# Reading an antibody interface with lysozyme

The starting design is an antibody Fv set against a helix-and-loop surface of a lysozyme from Pseudomonadota.

Target: MSKLLDLIKHHEGVVKHAYQDSRSYWTIGCGRLVDEKLGGGLSDDEIDYLLANDVARCENEAVQYPFYAKMDEARKAVIISMLFNLGKPRFDQFQNMQAALLVGDYELAANEMVRGSNGGRSRWAEQVGKRADDLANMMRSGEWH

Starting design: VH: DVQLQESGPSLVKPSQTLSLTCSVTGDSITSEFWSWIRKFPGNRLEYMGYVTYTGETKYNPSLKSRISITRDTSKNQYYLDLNSVTTEDTATYYCANVLGEYWGQGTLVTVSA VL: DIVLTQSPATLSVTPGNSVSLSCRASQSVHKELHWYQQKSHESPRLLIKYATELESGIPSRFSGSGSGTDFTLSINSVETEDFGMYFCQQLYNGVFTFGGGTKLEIK

Predicted complex (target, then binder):
Amino acid sequence: MSKLLDLIKHHEGVVKHAYQDSRSYWTIGCGRLVDEKLGGGLSDDEIDYLLANDVARCENEAVQYPFYAKMDEARKAVIISMLFNLGKPRFDQFQNMQAALLVGDYELAANEMVRGSNGGRSRWAEQVGKRADDLANMMRSGEWH
Amino acid sequence: DVQLQESGPSLVKPSQTLSLTCSVTGDSITSEFWSWIRKFPGNRLEYMGYVTYTGETKYNPSLKSRISITRDTSKNQYYLDLNSVTTEDTATYYCANVLGEYWGQGTLVTVSA
Amino acid sequence: DIVLTQSPATLSVTPGNSVSLSCRASQSVHKELHWYQQKSHESPRLLIKYATELESGIPSRFSGSGSGTDFTLSINSVETEDFGMYFCQQLYNGVFTFGGGTKLEIK
Repeated sequence: MSKLLDLIKHHEGVVKHAYQDSRSYWTIGCGRLVDEKLGGGLSDDEIDYLLANDVARCENEAVQYPFYAKMDEARKAVIISMLFNLGKPRFDQFQNMQAALLVGDYELAANEMVRGSNGGRSRWAEQVGKRADDLANMMRSGEWH
Repeated sequence: DVQLQESGPSLVKPSQTLSLTCSVTGDSITSEFWSWIRKFPGNRLEYMGYVTYTGETKYNPSLKSRISITRDTSKNQYYLDLNSVTTEDTATYYCANVLGEYWGQGTLVTVSA
Repeated sequence: DIVLTQSPATLSVTPGNSVSLSCRASQSVHKELHWYQQKSHESPRLLIKYATELESGIPSRFSGSGSGTDFTLSINSVETEDFGMYFCQQLYNGVFTFGGGTKLEIK
């Protein structure tokens, strides 16, 4: 099996980014068709694998925050979801929310997730709509919704 | 080097308002969450409430109708007002940051006719 | 309110021996529990943050363990300066409460 995989990698190449094949169809990796026009894409198992990897990356970032380890699983999931959507640089702009998390004021933290600097909604909350409200409710309650 | 110091009267009559000041030095009051805690005779501690660095407050529900915590960022001070006191409010009152890293030395307030 | 029950109420120990102090919460506070020492005529002193994290400047003979509802403060080889009151505090979700305390005294 490993010799076959090496052979296929040699012949097809290994491309870490989306590229177009000779027929201009979107392709990735070792010749994997992902263009919808030809019924390409990922299987459910492959989607789950990528998601697990992406969540693990977010969790590795999350554990570096002093408020993360002490929280319940639902509130940890809120942090993971925010990191997944925003990335670390944008998440780090929520300074008031992070300070509230440290002291365990989860009502304030939830308010700061959706509150912008001008008193209106945060830019993230405007972009993701109901998703931000659902996550803020999870932060307030410590319960999955 | 953060330091907290309580000040205010040591004797208050029943039905009056107990008013205390916490003076903070060595850090800006806007960089922390600040609290009031009291210790009754018999060594029981009670958490009274806190004010956030944005000025929002959260109070112990048992005190909610009587308590007010405010701050003055220009003086780097925060305050406790406890209304309608009774002899049961006799305690040593502490100011502290919410995380419990910094405490004042405490001030005994006696409520007596 | 989340009730914290500390036991024993009083613990007598000979210096050099080790002790464990218990704090039990009426519902889960996860790891949002602090431990304090208070000696006579002094303010409380933070020892342990978030159940297990030793505060800067606290001797390593102090340690904390537990999560959820059952928490323990351990003191390895008690020294004479360790005698006094010990309190746990939960910091879960904005309404904070203290335990009734354990008095650590010389045997």

Binder residues are marked HC (heavy chain) or LC (light chain), and unmarked residues are the target's. Numbering is sequential along each chain. Structures and binding effects are model predictions, so experiments might disagree.

The HC covers hydrophobic A99, V103 and L108 and forms salt bridges with D105 and R115. The LC lies against K70, D72, R75, G104 and Y106. Each mutant is built on the working design, the best so far, and compared with it.

## HC T52M/LC N93K

Problem: HC T52 packs against L108, while LC N93 rests on Y106 and shares a backbone hydrogen bond with G104. What does T52M/N93K do to the strength of the complex?

Solution: It greatly weakens it, by prediction, and no reliable pose emerges. Either longer side chain might crowd the interface.

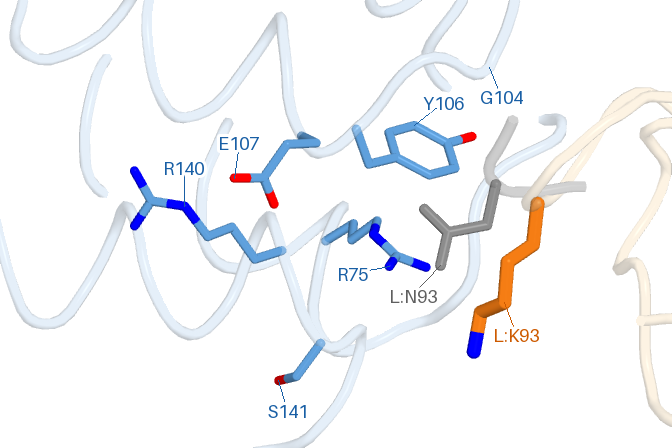
LC N93K is overlaid on the earlier pose near G104 and Y106, with the old side chain gray, the new orange and target residues blue. These views use one predicted model apiece and draw its polar contacts as dashes; a bond that most other predictions lack is treated as absent in the text.

## LC H30Y

Problem: LC H30 lies against D72. True or false: H30Y changes binding very little.

Solution: False; predicted binding deteriorates. Tyrosine still touches D72, but HC L99 and LC Y50 stop packing against L102, and LC G94 loses its backbone bond to G104. The larger ring may shift the binder.

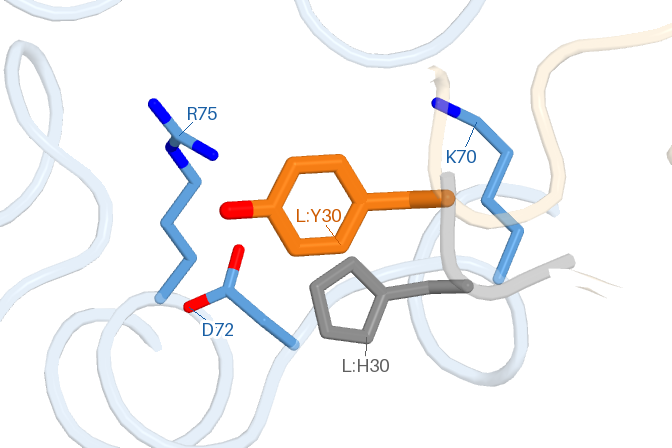
LC H30Y is shown with K70, D72 and R75.

## HC V98F

Problem: HC V98 sits against V103. Does V98F make the binder bind better?

Solution: No, it is predicted to bind far worse, with no dependable pose. Phenylalanine is hydrophobic too, but probably too bulky here.

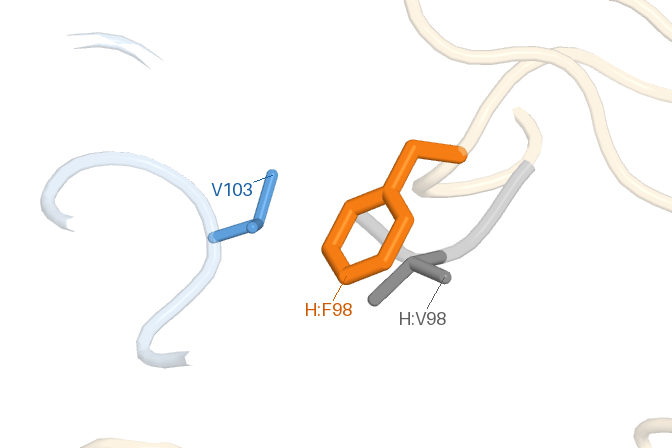
HC V98F is shown beside V103.

## LC Y92F

Problem: LC Y92 hydrogen-bonds to R75. How does Y92F affect the complex's strength?

Solution: It weakens it in the model. Phenylalanine only grazes R75, G104 and Y106, and HC L99 and LC Y50 lose their packing against L102. The missing hydroxyl likely helps position the binder.

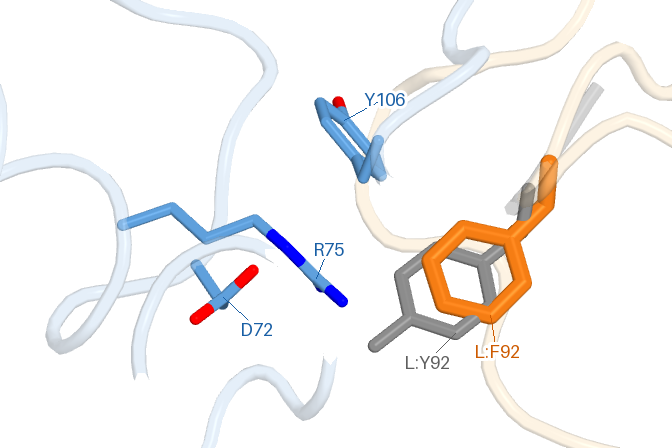
LC Y92F is shown with D72, R75 and Y106.

## LC Y92S

Problem: Serine offers a different hydroxyl in place of the one bonding to R75. True or false: LC Y92S leaves binding much the same.

Solution: False; computed binding deteriorates sharply, and the pose is uncertain. Serine is probably too short to reach R75.

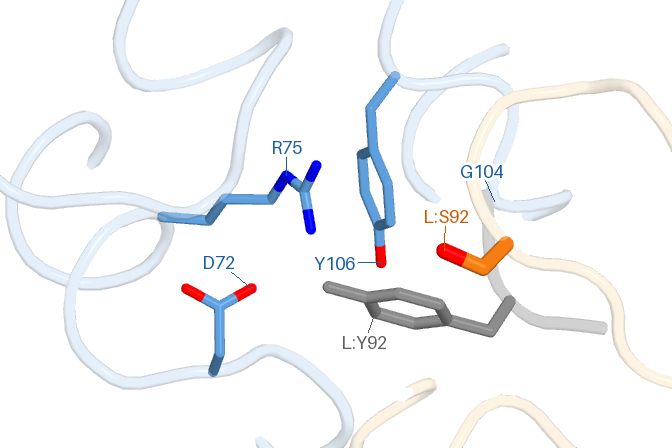
LC Y92S is shown with R75, G104 and Y106.

## LC Y92G

Problem: Glycine removes the side chain that meets R75 altogether. Does LC Y92G improve binding?

Solution: No, expected binding is far worse, without a convincing pose. Serine and glycine both cost more than phenylalanine, suggesting that the ring matters as well as the hydroxyl.

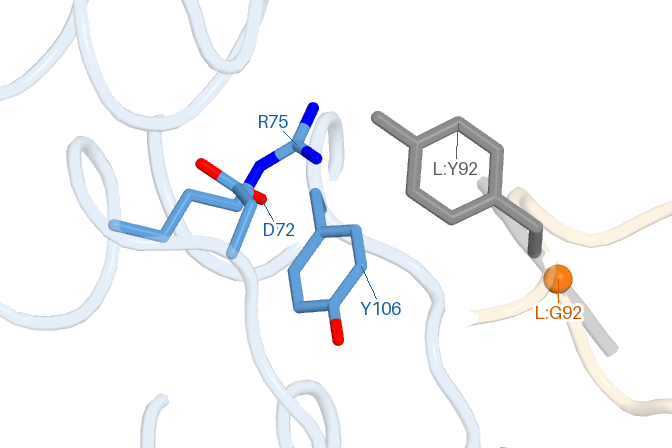
LC Y92G is shown with D72, R75 and Y106.

## LC K31D

Problem: LC K31 packs against K70, and their backbones hydrogen-bond. What does K31D do to the complex?

Solution: It weakens it severely in the prediction, leaving no settled pose. An acid near a lysine looks attractive, but short aspartate may sacrifice the packing or disturb the loop.

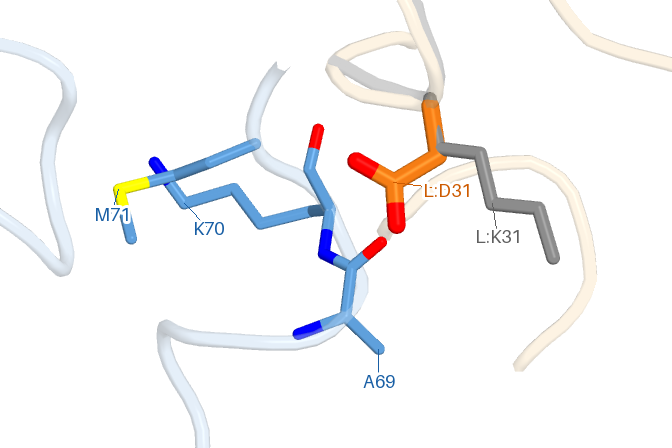
LC K31D is overlaid on the earlier pose near A69, K70 and M71.

## HC F33W/LC Y92F

Problem: HC F33 covers A99, V103 and L108, and LC Y92 bonds to R75. True or false: F33W/Y92F hardly changes binding.

Solution: False; predicted binding falls steeply, with no trustworthy pose. Y92F alone costs less, so tryptophan probably adds harm, perhaps by overfilling the patch.

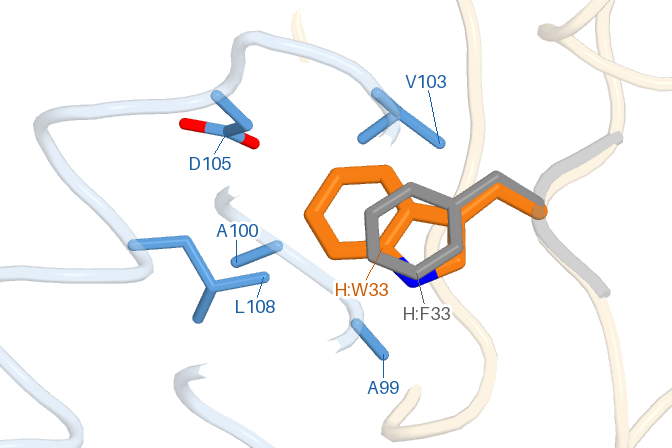
HC F33W is overlaid on the earlier pose near A99, V103 and L108.

## HC Y50S

Problem: HC Y50 hydrogen-bonds to D105. Does Y50S give better binding?

Solution: No, modelled binding is far worse, and the binder cannot be placed reliably. Serine likely falls short of D105 and leaves a gap.

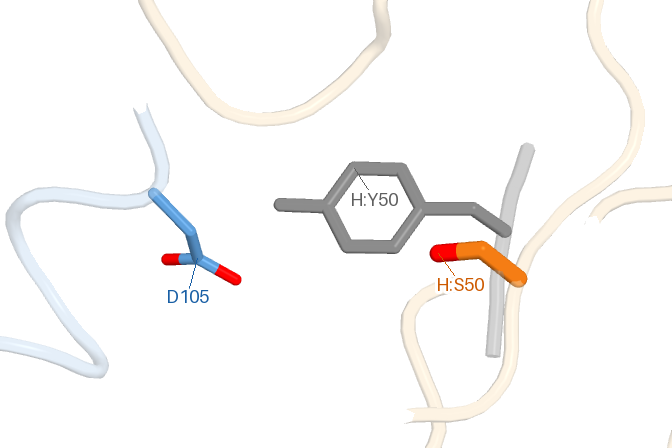
HC Y50S is shown beside D105.

## HC E56F/LC E32R

Problem: HC E56 forms a salt bridge with R115 but lies near like-charged E112. LC E32 packs against K70 and Y106, salt-bridging the first and hydrogen-bonding the second. How does E56F/E32R affect the complex's strength?

Solution: It greatly weakens it, as computed, and no firm pose results. Both salt-bridging acids are gone and arginine may repel K70, though the two effects cannot be separated.

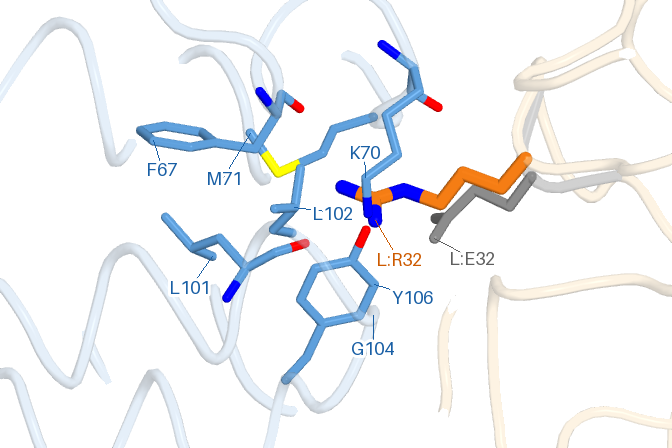
LC E32R is overlaid on the earlier pose near K70, L102 and Y106.

## HC Y50R/Y53Q

Problem: HC Y50 bonds to D105. HC Y53 packs against N96 and A99 and hydrogen-bonds to N96's side chain and backbone. True or false: Y50R/Y53Q makes little difference to binding.

Solution: False; predicted binding deteriorates badly, with no credible pose. Arginine could pair with D105 in principle, but may fit poorly. Either substitution could be responsible.

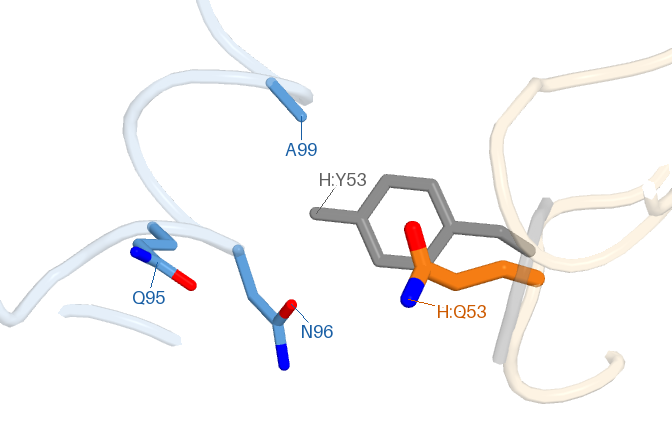
HC Y53Q is overlaid on the earlier pose near Q95, N96 and A99.

## HC Y53N

Problem: HC Y53 meets N96 and A99. Does Y53N make the binder bind better?

Solution: Yes, predicted binding goes up, and this mutant becomes the working design. Asparagine keeps a hydrogen bond to N96 but gives up the packing and the bond to its backbone. A compact polar group may fit more easily, though the contacts do not explain the gain.

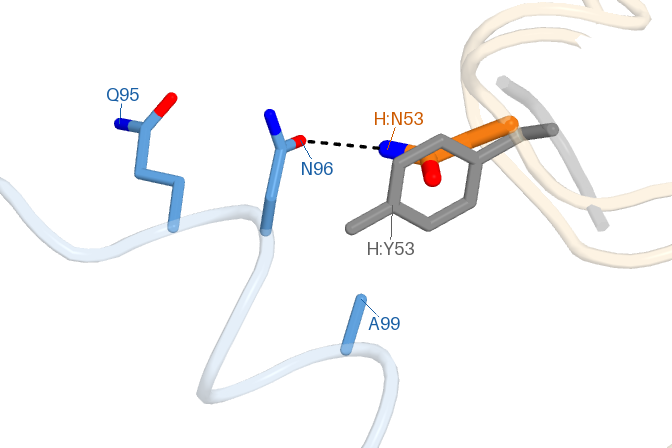
HC Y53N is shown with Q95, N96 and A99.

## LC E32L

Problem: LC E32 engages both K70 and Y106. What does E32L do to the strength of the complex?

Solution: It is predicted to weaken it greatly, leaving the pose unresolved. Leucine can form neither the salt bridge nor the hydrogen bond, so the carboxylate seems important.

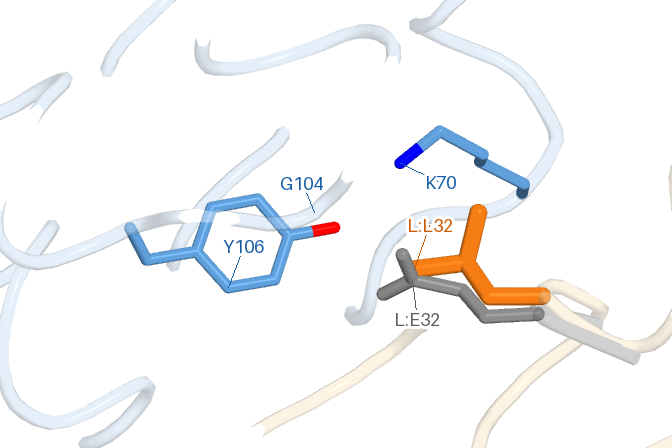
LC E32L is overlaid on the earlier pose near K70, G104 and Y106.

## LC H30Y/F96Y

Problem: LC H30 touches D72, and LC F96 only brushes V103. True or false: H30Y/F96Y changes binding very little.

Solution: True, by prediction, so the working design stays. LC Y30 still touches D72, and LC Y96 hydrogen-bonds to V103's backbone. LC N93 trades its packing against Y106 for bonds to the backbones of Y106 and E107, while LC G94 loses its bond to G104. Gains and losses may cancel.

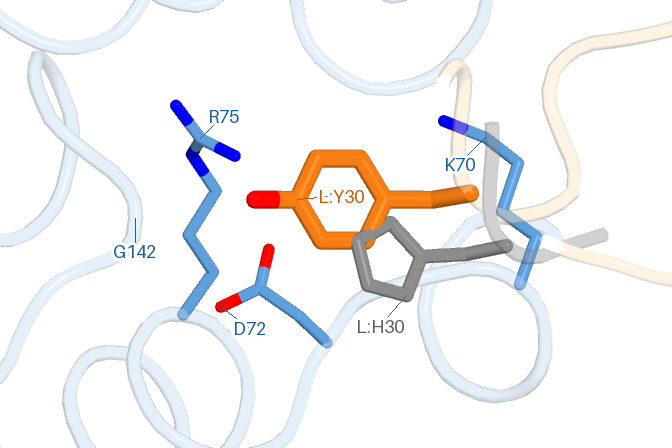
LC H30Y is shown with K70, D72 and R75.

## HC V98F/LC Y50N

Problem: HC V98 touches V103. LC Y50 packs against K70 and L102 and bonds to L102's backbone. Does V98F/Y50N improve binding?

Solution: No, computed binding is far worse, without a reliable pose. V98F is already very costly alone, so this says little about Y50N.

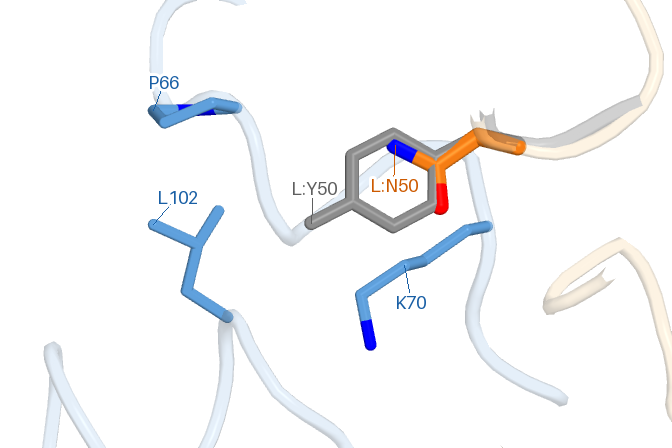
LC Y50N is overlaid on the earlier pose near P66, K70 and L102.

## HC E32N/LC F96Y

Problem: HC E32 has no persistent target contact, and LC F96 grazes V103. What does E32N/F96Y do to the complex?

Solution: It strengthens it in the model, and both substitutions join the working design. HC N32 makes no lasting contact either, while LC Y96 hydrogen-bonds to V103's backbone. That bond is a plausible reason, but neither substitution is tested alone.

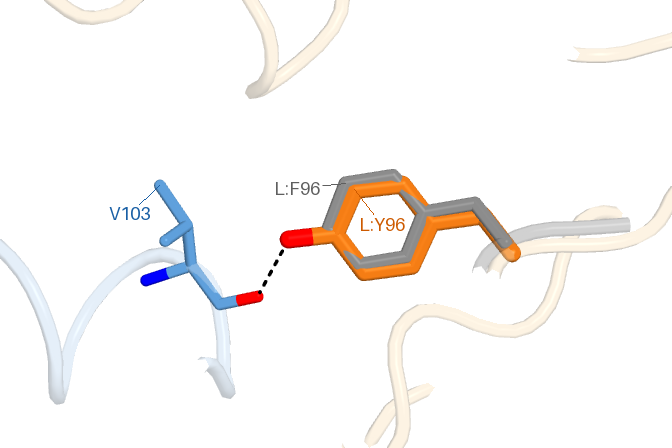
LC F96Y is shown beside V103.

## HC F33I

Problem: HC F33 now covers A99, A100, V103 and L108. True or false: F33I barely alters binding.

Solution: False; predicted binding drops sharply, with no dependable pose. Smaller, branched isoleucine probably cannot cover the patch as the flat ring does.

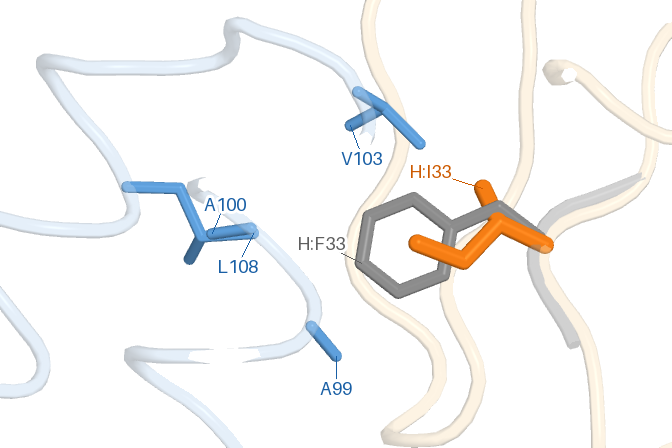
HC F33I is overlaid on the earlier pose near A99, A100, V103 and L108.

## What this target wants from a binder

The best design carries HC E32N/Y53N and LC F96Y. It is predicted to bind far better than the start, with moderate confidence in its interface.

Final design: VH: DVQLQESGPSLVKPSQTLSLTCSVTGDSITSNFWSWIRKFPGNRLEYMGYVTNTGETKYNPSLKSRISITRDTSKNQYYLDLNSVTTEDTATYYCANVLGEYWGQGTLVTVSA VL: DIVLTQSPATLSVTPGNSVSLSCRASQSVHKELHWYQQKSHESPRLLIKYATELESGIPSRFSGSGSGTDFTLSINSVETEDFGMYFCQQLYNGVYTFGGGTKLEIK

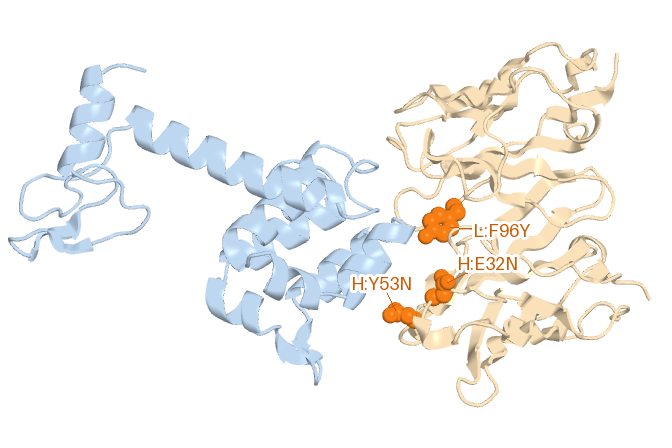
The final complex shows the target in pale blue, the binder in pale orange and the changed side chains as orange spheres.

The predictions favor closely fitted hydrophobic residues around V103: phenylalanine at HC 33 and compact valine at HC 98. Around them, they favor tyrosines long enough to reach polar partners, at HC 50 for D105, at LC 92 for R75 and, less certainly, at LC 96 for V103's backbone. Near K70 and D72, they prefer glutamate at LC 32, lysine at LC 31 and histidine at LC 30. At HC 53, facing N96, asparagine does better than tyrosine.

The final model also retains the salt bridges from HC E56 to R115 and HC K58 to D105, and the backbone bonds from LC N93 and LC G94 to G104, though none is tested in isolation.

The predictions argue against adding bulk at HC 98 or LC 30, reshaping HC F33, shortening the tyrosines that reach D105 and R75, and removing the acid that pairs with K70.